# Side-chain swaps in a nanobody against ribosomal protein bS20

Target, bacterial small ribosomal subunit protein bS20: MPNLKSSKKRARQAIKRTAYNRYWRKTMKTYIKKARKAILAGNLEEARKLVYDAQRMIDKVASKGVIHKREAARRKSRIMGMLAKAEKSMAQTQE

Starting nanobody, numbered sequentially along the chain: DVQLVESGGGLVQAGGSLRLSCAASGFIFIDYAMYWGRQAPGKGREWVSGIYRGTNPAAYASSVKGRFTISRDNAKNTLYLQMNNLKPEDTALYYCVKYSVTYDSSTGRYEFFNYWGQGTQVTVSS

A model of the two together, with the target as the first chain:
């Protein structure tokens, strides 16, 4: 006979784990979005602070097992690379 | 064609004030962040102050914070820099800068291009 109690317990735990992961992914994406917006707006002093904050949050979310280390590295590399490109453009002129 | 025309520079005594203007044309002004940059003699270009799209928050280099105020009039397509309590180290050619960024869907990357005006000279005597 099927074990209905064990199946119900696994379903409840999956719902809680999914909600936990969704919360932390949303939080991480909010930090990344703030950093991206500052870079796109050209406020590079604030962008440096926000990129630092985003990197710390990405690592925190990865340490919780919500994202894989490879995803964390990719997200950090993309936002750091975007900031570096924007900073380089400040040193160049279009004539 | 993007055009940025700075004006309002001049010679002023230390402690004095100037207001720089930048007339912008050739793009939808409200859609872009704008900066003031400067270049002192024998030095590289320095970011001074920026203002986000629209009339939203301004940012300042630490060397000018509290003395300079950036603003924009989107109806007149004009960027301003009010400079108060000027110091000899503020002597520079001041540039209006359009911050431009495009998304390249083929590479998935952003490309950053800045457009600079001709500059207006500010000279602060002691």
């Amino acid at each position: 006979m099927p074990n209905l109690k064990s199946s119900k317990k696994r379903a409840r735990q999956a719902i809680k784990r999914t909600a936990y992961n969704r919360y932390w992914r949303k939080t991480m994406k909010t930090y990344i979005k703030k950093a991206r917006k500052a870079i796109l707006a050209g406020n590079l002093e604030e962008a440096r602070k926000l990129v630092y904050d985003a990197q710390r949050m990405i690592d925190k979310v990865a340490s919780k097992g919500v994202i894989h280390k490879r995803e964390a590295a990719r997200r950090k590399s993309r936002i750091m690379g975007m900031l570096a490109k924007a900073e380089k453009s400040m040193a160049q002129t279009q004539e | 064609d993007v055009q940025l025309v700075e004006s309002g520079g001049g010679l002023v005594q230390a402690g004095g004030s100037l207001r720089l203007s930048c007339a912008a044309s050739g793009f939808i002004f409200i859609d872009y962040a704008m900066y003031w940059g400067r270049q002192a003699p024998g030095k590289g270009r320095e970011w001074v102050s920026g203002i986000y799209r629209g009339t939203n928050p301004a940012a300042y280099a630490s060397s000018v914070k509290g003395r300079f105020t950036i603003s924009r009039d989107n109806a007149k397509n004009t960027l301003y820099l009010q400079m108060n309590n000027l110091k000899p180290e503020d002597t520079a050619l001041y540039y209006c800068v359009k911050y431009s960024v495009t998304y390249d869907s083929s590479t998935g990357r952003y490309e950053f291009f800045n457009y600079w005006g001709q500059g207006t000279q500010v000279t602060v005597s002691s």

Every structure and binding effect here was computed, not measured.

## Tyr110 to Leu, Glu111 to Lys, Phe112 to Leu

In the binder's CDR3, Tyr110 lay against target Leu40 and Met82, Glu111 formed a salt bridge with target Lys85, and Phe112 covered target Ile39, Met82, Lys85 and Ala86. The mutant underperformed the starting design badly in silico and was dropped. It had no reliable pose. Losing both rings and facing lysine with lysine could each have hurt.

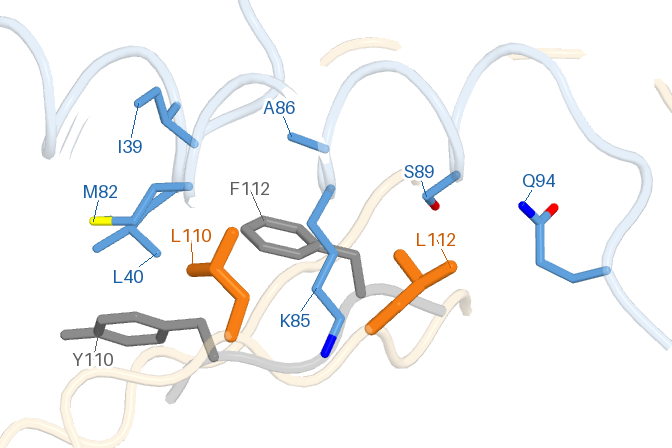
Phe112 to Leu and Tyr110 to Leu near target Ile39, Leu40, Met82 and Lys85, with old side chains gray, new ones orange and target residues blue. Throughout, dashed lines are the polar contacts of just the one model drawn; the description keeps to bonds found in a majority of the models.

## Phe112 to Trp

Phe112 sat on the largely nonpolar patch at target Ile39, Met82, Lys85 and Ala86. With this swap alone, the mutant was a better predicted binder and became the best design so far. Trp kept those contacts and reached target Ser89, so the larger ring probably covered more helix surface.

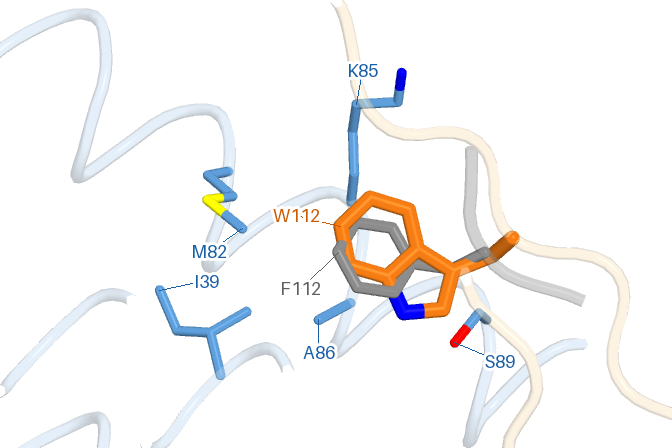
Phe112 to Trp with target Ile39, Met82, Lys85, Ala86 and Ser89.

## Tyr99 to Ile

CDR3's Tyr99 hydrogen-bonded to the target's Ile39 backbone and rested on Leu40, Ala41 and Gly42, where a helix ends. The mutant came out far behind in the prediction and was discarded. The binder could not be placed with confidence, likely because Ile offers neither a flat ring nor a hydroxyl.

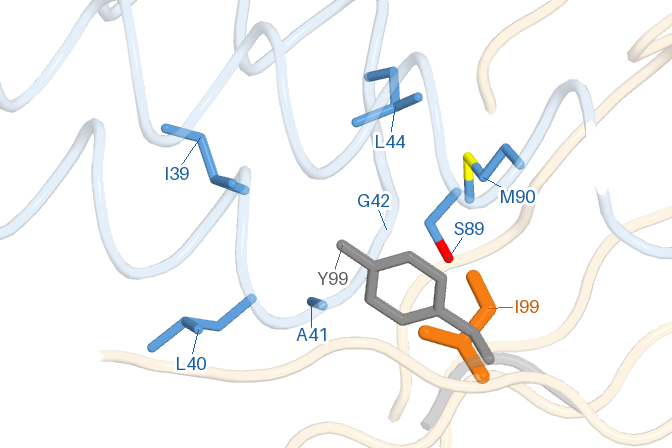
Tyr99 to Ile beside target Ile39, Leu40, Ala41 and Gly42.

## Tyr52 to Phe

In CDR2, Tyr52 leaned on target Ala41 and Asn43. The prediction put this mutant about level with the best design so far, which stayed in place. Phe held the same contacts, and framework Trp116 picked up target Met90. The hydroxyl seemed dispensable.

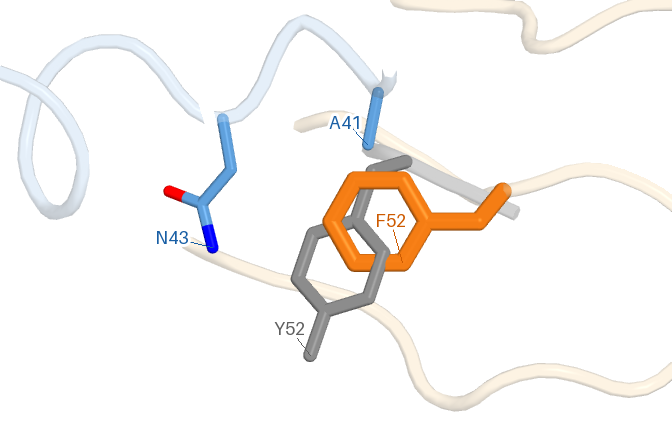
Tyr52 to Phe with target Ala41 and Asn43.

## Tyr110 to Leu

Tyr110's ring spanned target Leu40 and Met82, while its backbone hydrogen-bonded to target Lys85. A poorer predicted binder resulted, and Tyr stayed. Leu preserved the hydrogen bond and the Met82 contact but lost Leu40, suggesting it was too short to bridge the two target helices.

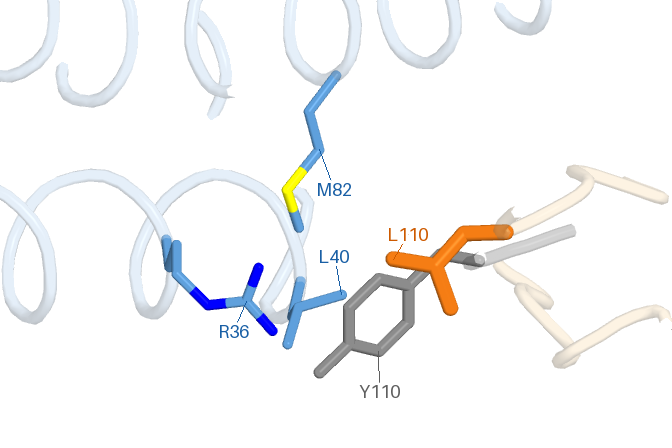
Tyr110 to Leu near target Arg36, Leu40 and Met82.

## Ala33 to Gln, Tyr35 to Arg, Val101 to Ser

In CDR1, Ala33 grazed target Ala41 and Gly42, and Tyr35 contacted target Met90. CDR3's Val101 touched target Leu40. In silico, the mutant underperformed by a wide margin and was set aside. No dependable pose emerged. Polar groups probably suited this mostly nonpolar surface poorly, though no single swap could be blamed.

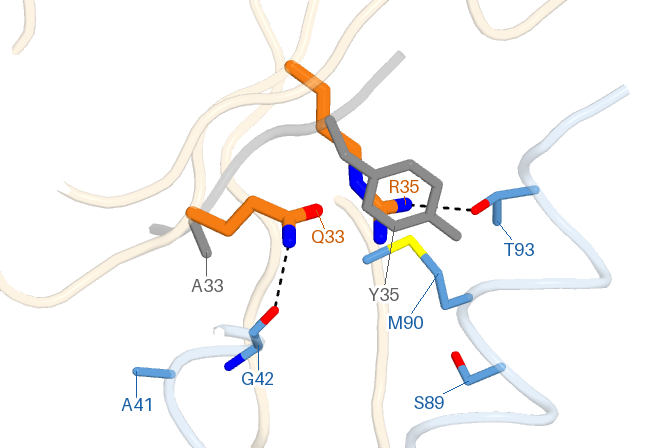
Tyr35 to Arg and Ala33 to Gln near target Ala41, Gly42 and Met90.

## Tyr35 to Arg, Tyr52 to Arg, Asn114 to Arg

Tyr35 met target Met90, and Tyr52 met target Ala41 and Asn43. CDR3's Asn114 hydrogen-bonded to both backbone and side chain of target Ser89. This was a much poorer predicted binder, so none of the swaps was kept. Its placement was uncertain, plausibly because arginines replaced useful neutral contacts and added positive charge against an already basic protein.

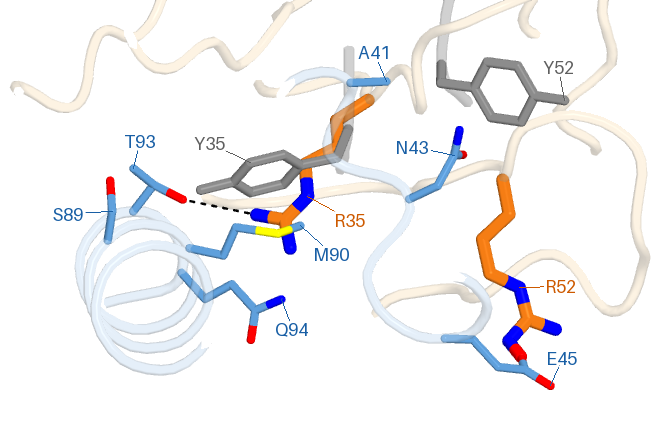
Tyr35 to Arg and Tyr52 to Arg near target Ala41, Asn43, Glu45 and Met90.

## Tyr52 to Phe, Val101 to Pro, Phe113 to Tyr

Tyr52 bordered target Ala41 and Asn43, Val101 touched target Leu40, and CDR3's Phe113 had no consistent partner. The mutant came out ahead in the prediction, and all three swaps joined Trp112 in the best design so far.

Phe52 added target Gly42, Pro101 kept Leu40, and Tyr113 stayed off the target, while Tyr110 lost its backbone hydrogen bond to target Lys85. Since Phe52 alone had been neutral, proline may have helped by stiffening CDR3, but its effect was not separated from that of Tyr113.

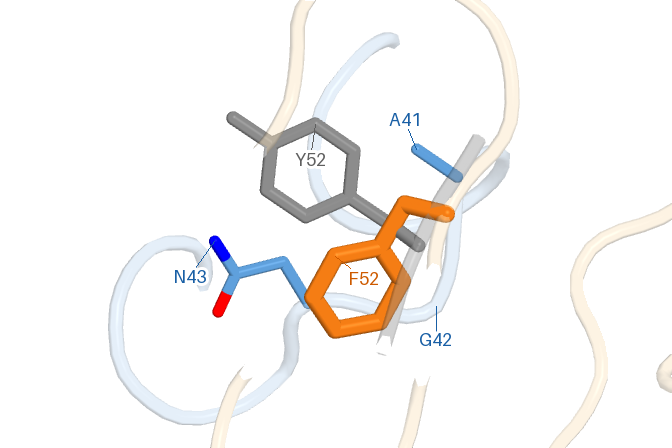
Tyr52 to Phe with target Ala41, Gly42 and Asn43.

## Ile30 to Arg, Tyr99 to Phe, Trp112 to Phe

CDR1's Ile30 made no lasting contact. Tyr99 bonded to the target's Ile39 backbone and touched Leu40 through Gly42 plus Met90, while Trp112 filled the patch between target Ile39 and Ser89. The mutant underperformed in silico and was not carried forward.

Arg30 found no partner, and Phe112 traded target Ser89 for Leu40. Phe99 kept its packing but lost the hydrogen bond, a plausible cost, although it was not tested alone.

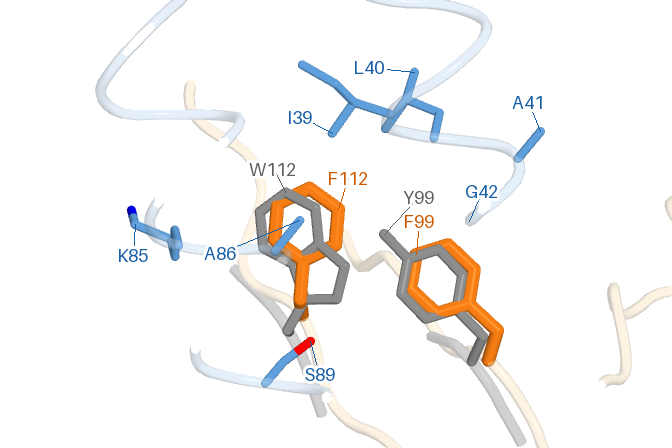
Tyr99 to Phe and Trp112 to Phe near target Ile39, Leu40, Lys85 and Ser89.

## Asn56 to Trp, Arg109 to Tyr, Asn114 to Ala

CDR2's Asn56 only brushed target Ala41, as CDR3's Arg109 did target Arg78 and Lys85. Asn114 held target Ser89 through hydrogen bonds. The prediction left this mutant far behind, and it was rejected.

Trp56 gained target Ala38, Ala41, Asn43 and Glu46, and Tyr35 bonded to the target's Gly42 backbone. However, Tyr109 had no steady contact and Ala114 lost the hydrogen bonds. Glu111's salt bridge also vanished, along with Phe52's contact with target Ala41 and Tyr99's with target Leu40. New contacts at the edge apparently could not repay those losses.

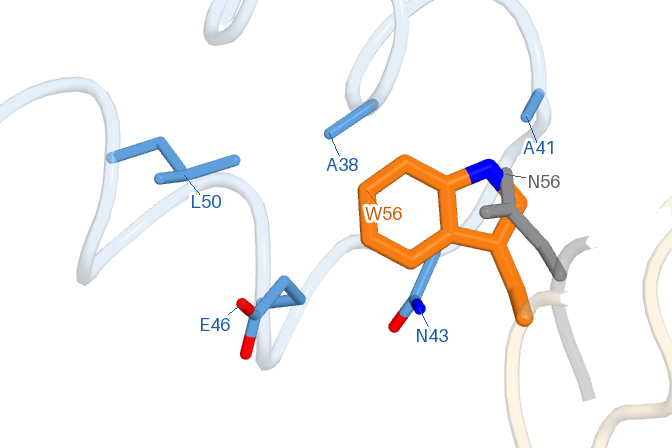
Asn56 to Trp with target Ala38, Ala41, Asn43 and Glu46.

## Pro101 to Val, Trp112 to Met, Asn114 to Ala

Pro101 touched target Leu40, Trp112 covered the patch around target Ile39 and Met82, and Asn114 bonded to target Ser89. The result was a far poorer predicted binder and was dropped. No convincing pose was found. Val101 had been tolerated earlier, so the lost ring and hydrogen bonds were the likelier causes.

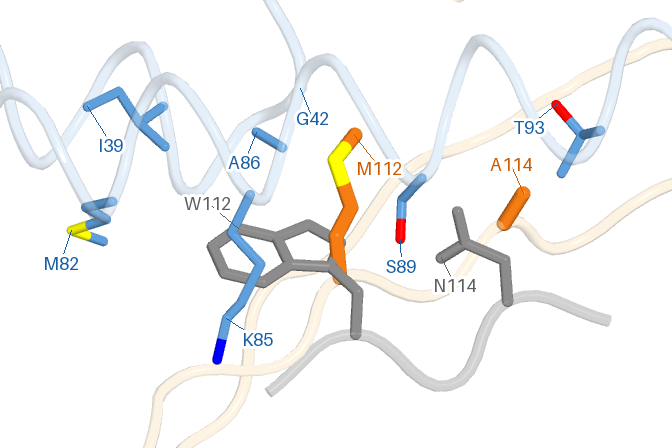
Trp112 to Met and Asn114 to Ala near target Ile39, Met82, Lys85 and Ser89.

## Asn114 to Thr

Asn114's amide hydrogen-bonded to target Ser89. On its own, the swap came out behind in the prediction, and Asn remained. Thr touched Ser89 without bonding to it, and framework Arg45 lost target Thr93. In this pose, the shorter side chain probably could not reach a hydrogen-bonding position.

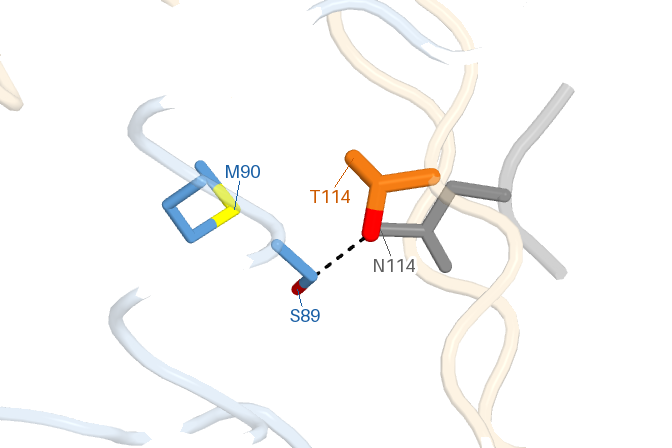
Asn114 to Thr beside target Ser89 and Met90.

## Pro101 to Glu

Pro101 rested against target Leu40. This mutant underperformed heavily in silico, so Pro was retained. The model gave no trustworthy pose. Pro and Val had both supplied a compact nonpolar contact, whereas Glu likely pressed a charge against the leucine.

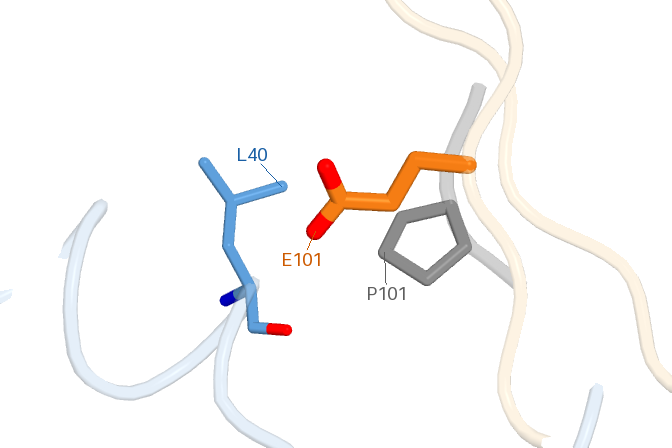
Pro101 to Glu beside target Leu40, with the mutant overlaid on the earlier design's pose.

## Phe52 to Ile, Pro101 to Val, Tyr110 to Phe

Phe52 lay across target Ala41, Gly42 and Asn43, Pro101 on target Leu40, and Tyr110 on target Leu40 and Met82. The mutant was a poorer predicted binder and went no further.

Ile52 reached only Ala41. Val101 and Phe110 kept their packing, and the latter regained the backbone hydrogen bond to target Lys85. Reduced coverage at 52 or a looser CDR3 might explain the decline.

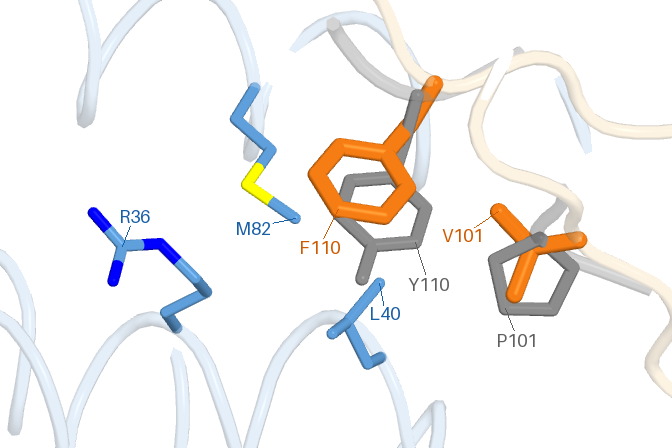
Tyr110 to Phe and Pro101 to Val near target Arg36, Leu40 and Met82.

## Tyr35 to Phe, Tyr99 to Gln, Asn114 to Phe

Tyr35 touched target Met90, Tyr99 gripped the helix end at target Ile39, and Asn114 bonded to target Ser89. The mutant finished far behind in the prediction and was discarded. It lacked a credible pose. Removing Tyr99's ring may have been enough, as the Ile swap suggested, but the other swaps also removed polar groups.

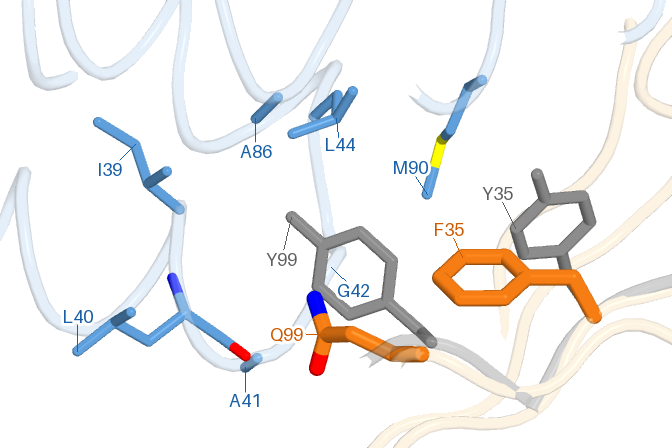
Tyr99 to Gln and Tyr35 to Phe near target Ile39, Gly42 and Met90, with the mutant overlaid on the earlier design's pose.

## Arg53 to Trp, Trp112 to Phe, Asn114 to Thr

CDR2's Arg53 had no stable contact, Trp112 covered target Ile39, Met82, Lys85, Ala86 and Ser89, and Asn114 bonded to that serine. The mutant outperformed the best design so far in silico and replaced it.

The pose shifted. Trp53 reached target Ala41, and Phe112 exchanged target Ser89 for Leu40. Thr114 now bonded to the target's Ser89 backbone and touched Met90. Tyr35 and Tyr110 gained hydrogen bonds to target Gly42 and Lys85, respectively, while Tyr99 lost target Leu40 and Ala41. Phe112 and Thr114 had each fared worse than the residues they replaced in other backgrounds, so the new pose may have suited them. No swap could be credited individually.

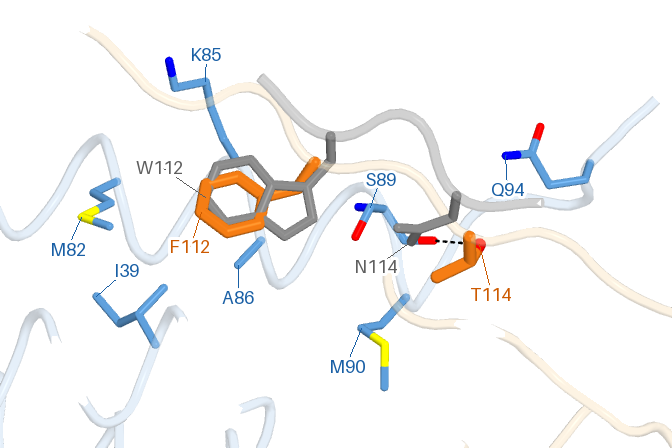
Trp112 to Phe and Asn114 to Thr near target Ile39, Met82, Ser89 and Met90.

## What the predictions favor against bS20

That last mutant was the best overall: DVQLVESGGGLVQAGGSLRLSCAASGFIFIDYAMYWGRQAPGKGREWVSGIFWGTNPAAYASSVKGRFTISRDNAKNTLYLQMNNLKPEDTALYYCVKYSPTYDSSTGRYEFYTYWGQGTQVTVSS

It carried Tyr52 to Phe, Arg53 to Trp, Val101 to Pro, Phe113 to Tyr and Asn114 to Thr, with Phe restored at 112. It was a far better predicted binder than the start, though its modelled interface was only moderately confident.

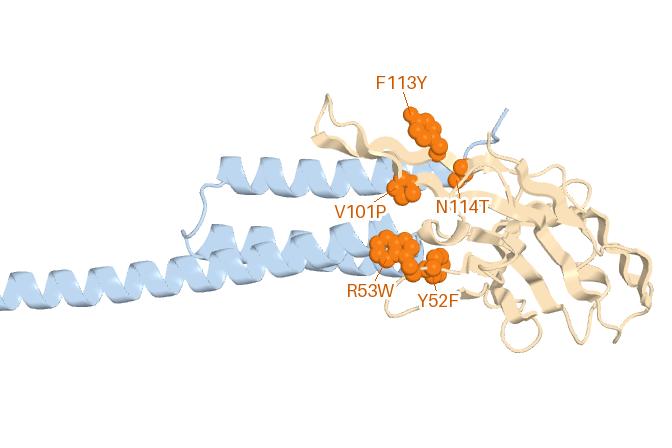
The final complex, with the target pale blue, the binder pale orange and side chains that differ from the start as orange spheres.

The predictions favored aromatic CDR3 residues on the target's nonpolar helix surfaces: Tyr99 bonding to the Ile39 backbone, Tyr110 on Leu40, and Phe or Trp at 112 over Ile39, Met82 and Ala86. Binder position 101 suited a compact nonpolar residue against target Leu40, and 52 suited a ring over the target's Gly42 and Asn43 loop. Position 114 did best when it could hydrogen-bond to target Ser89, using Asn or Thr depending on the pose. Tyr35 by target Met90 and Glu111 opposite target Lys85 persisted in every improved design, though neither was tested alone.

The predictions argued against aliphatic replacements for the interface rings, a charge beside target Leu40 and, less certainly, extra positive charge facing this basic protein.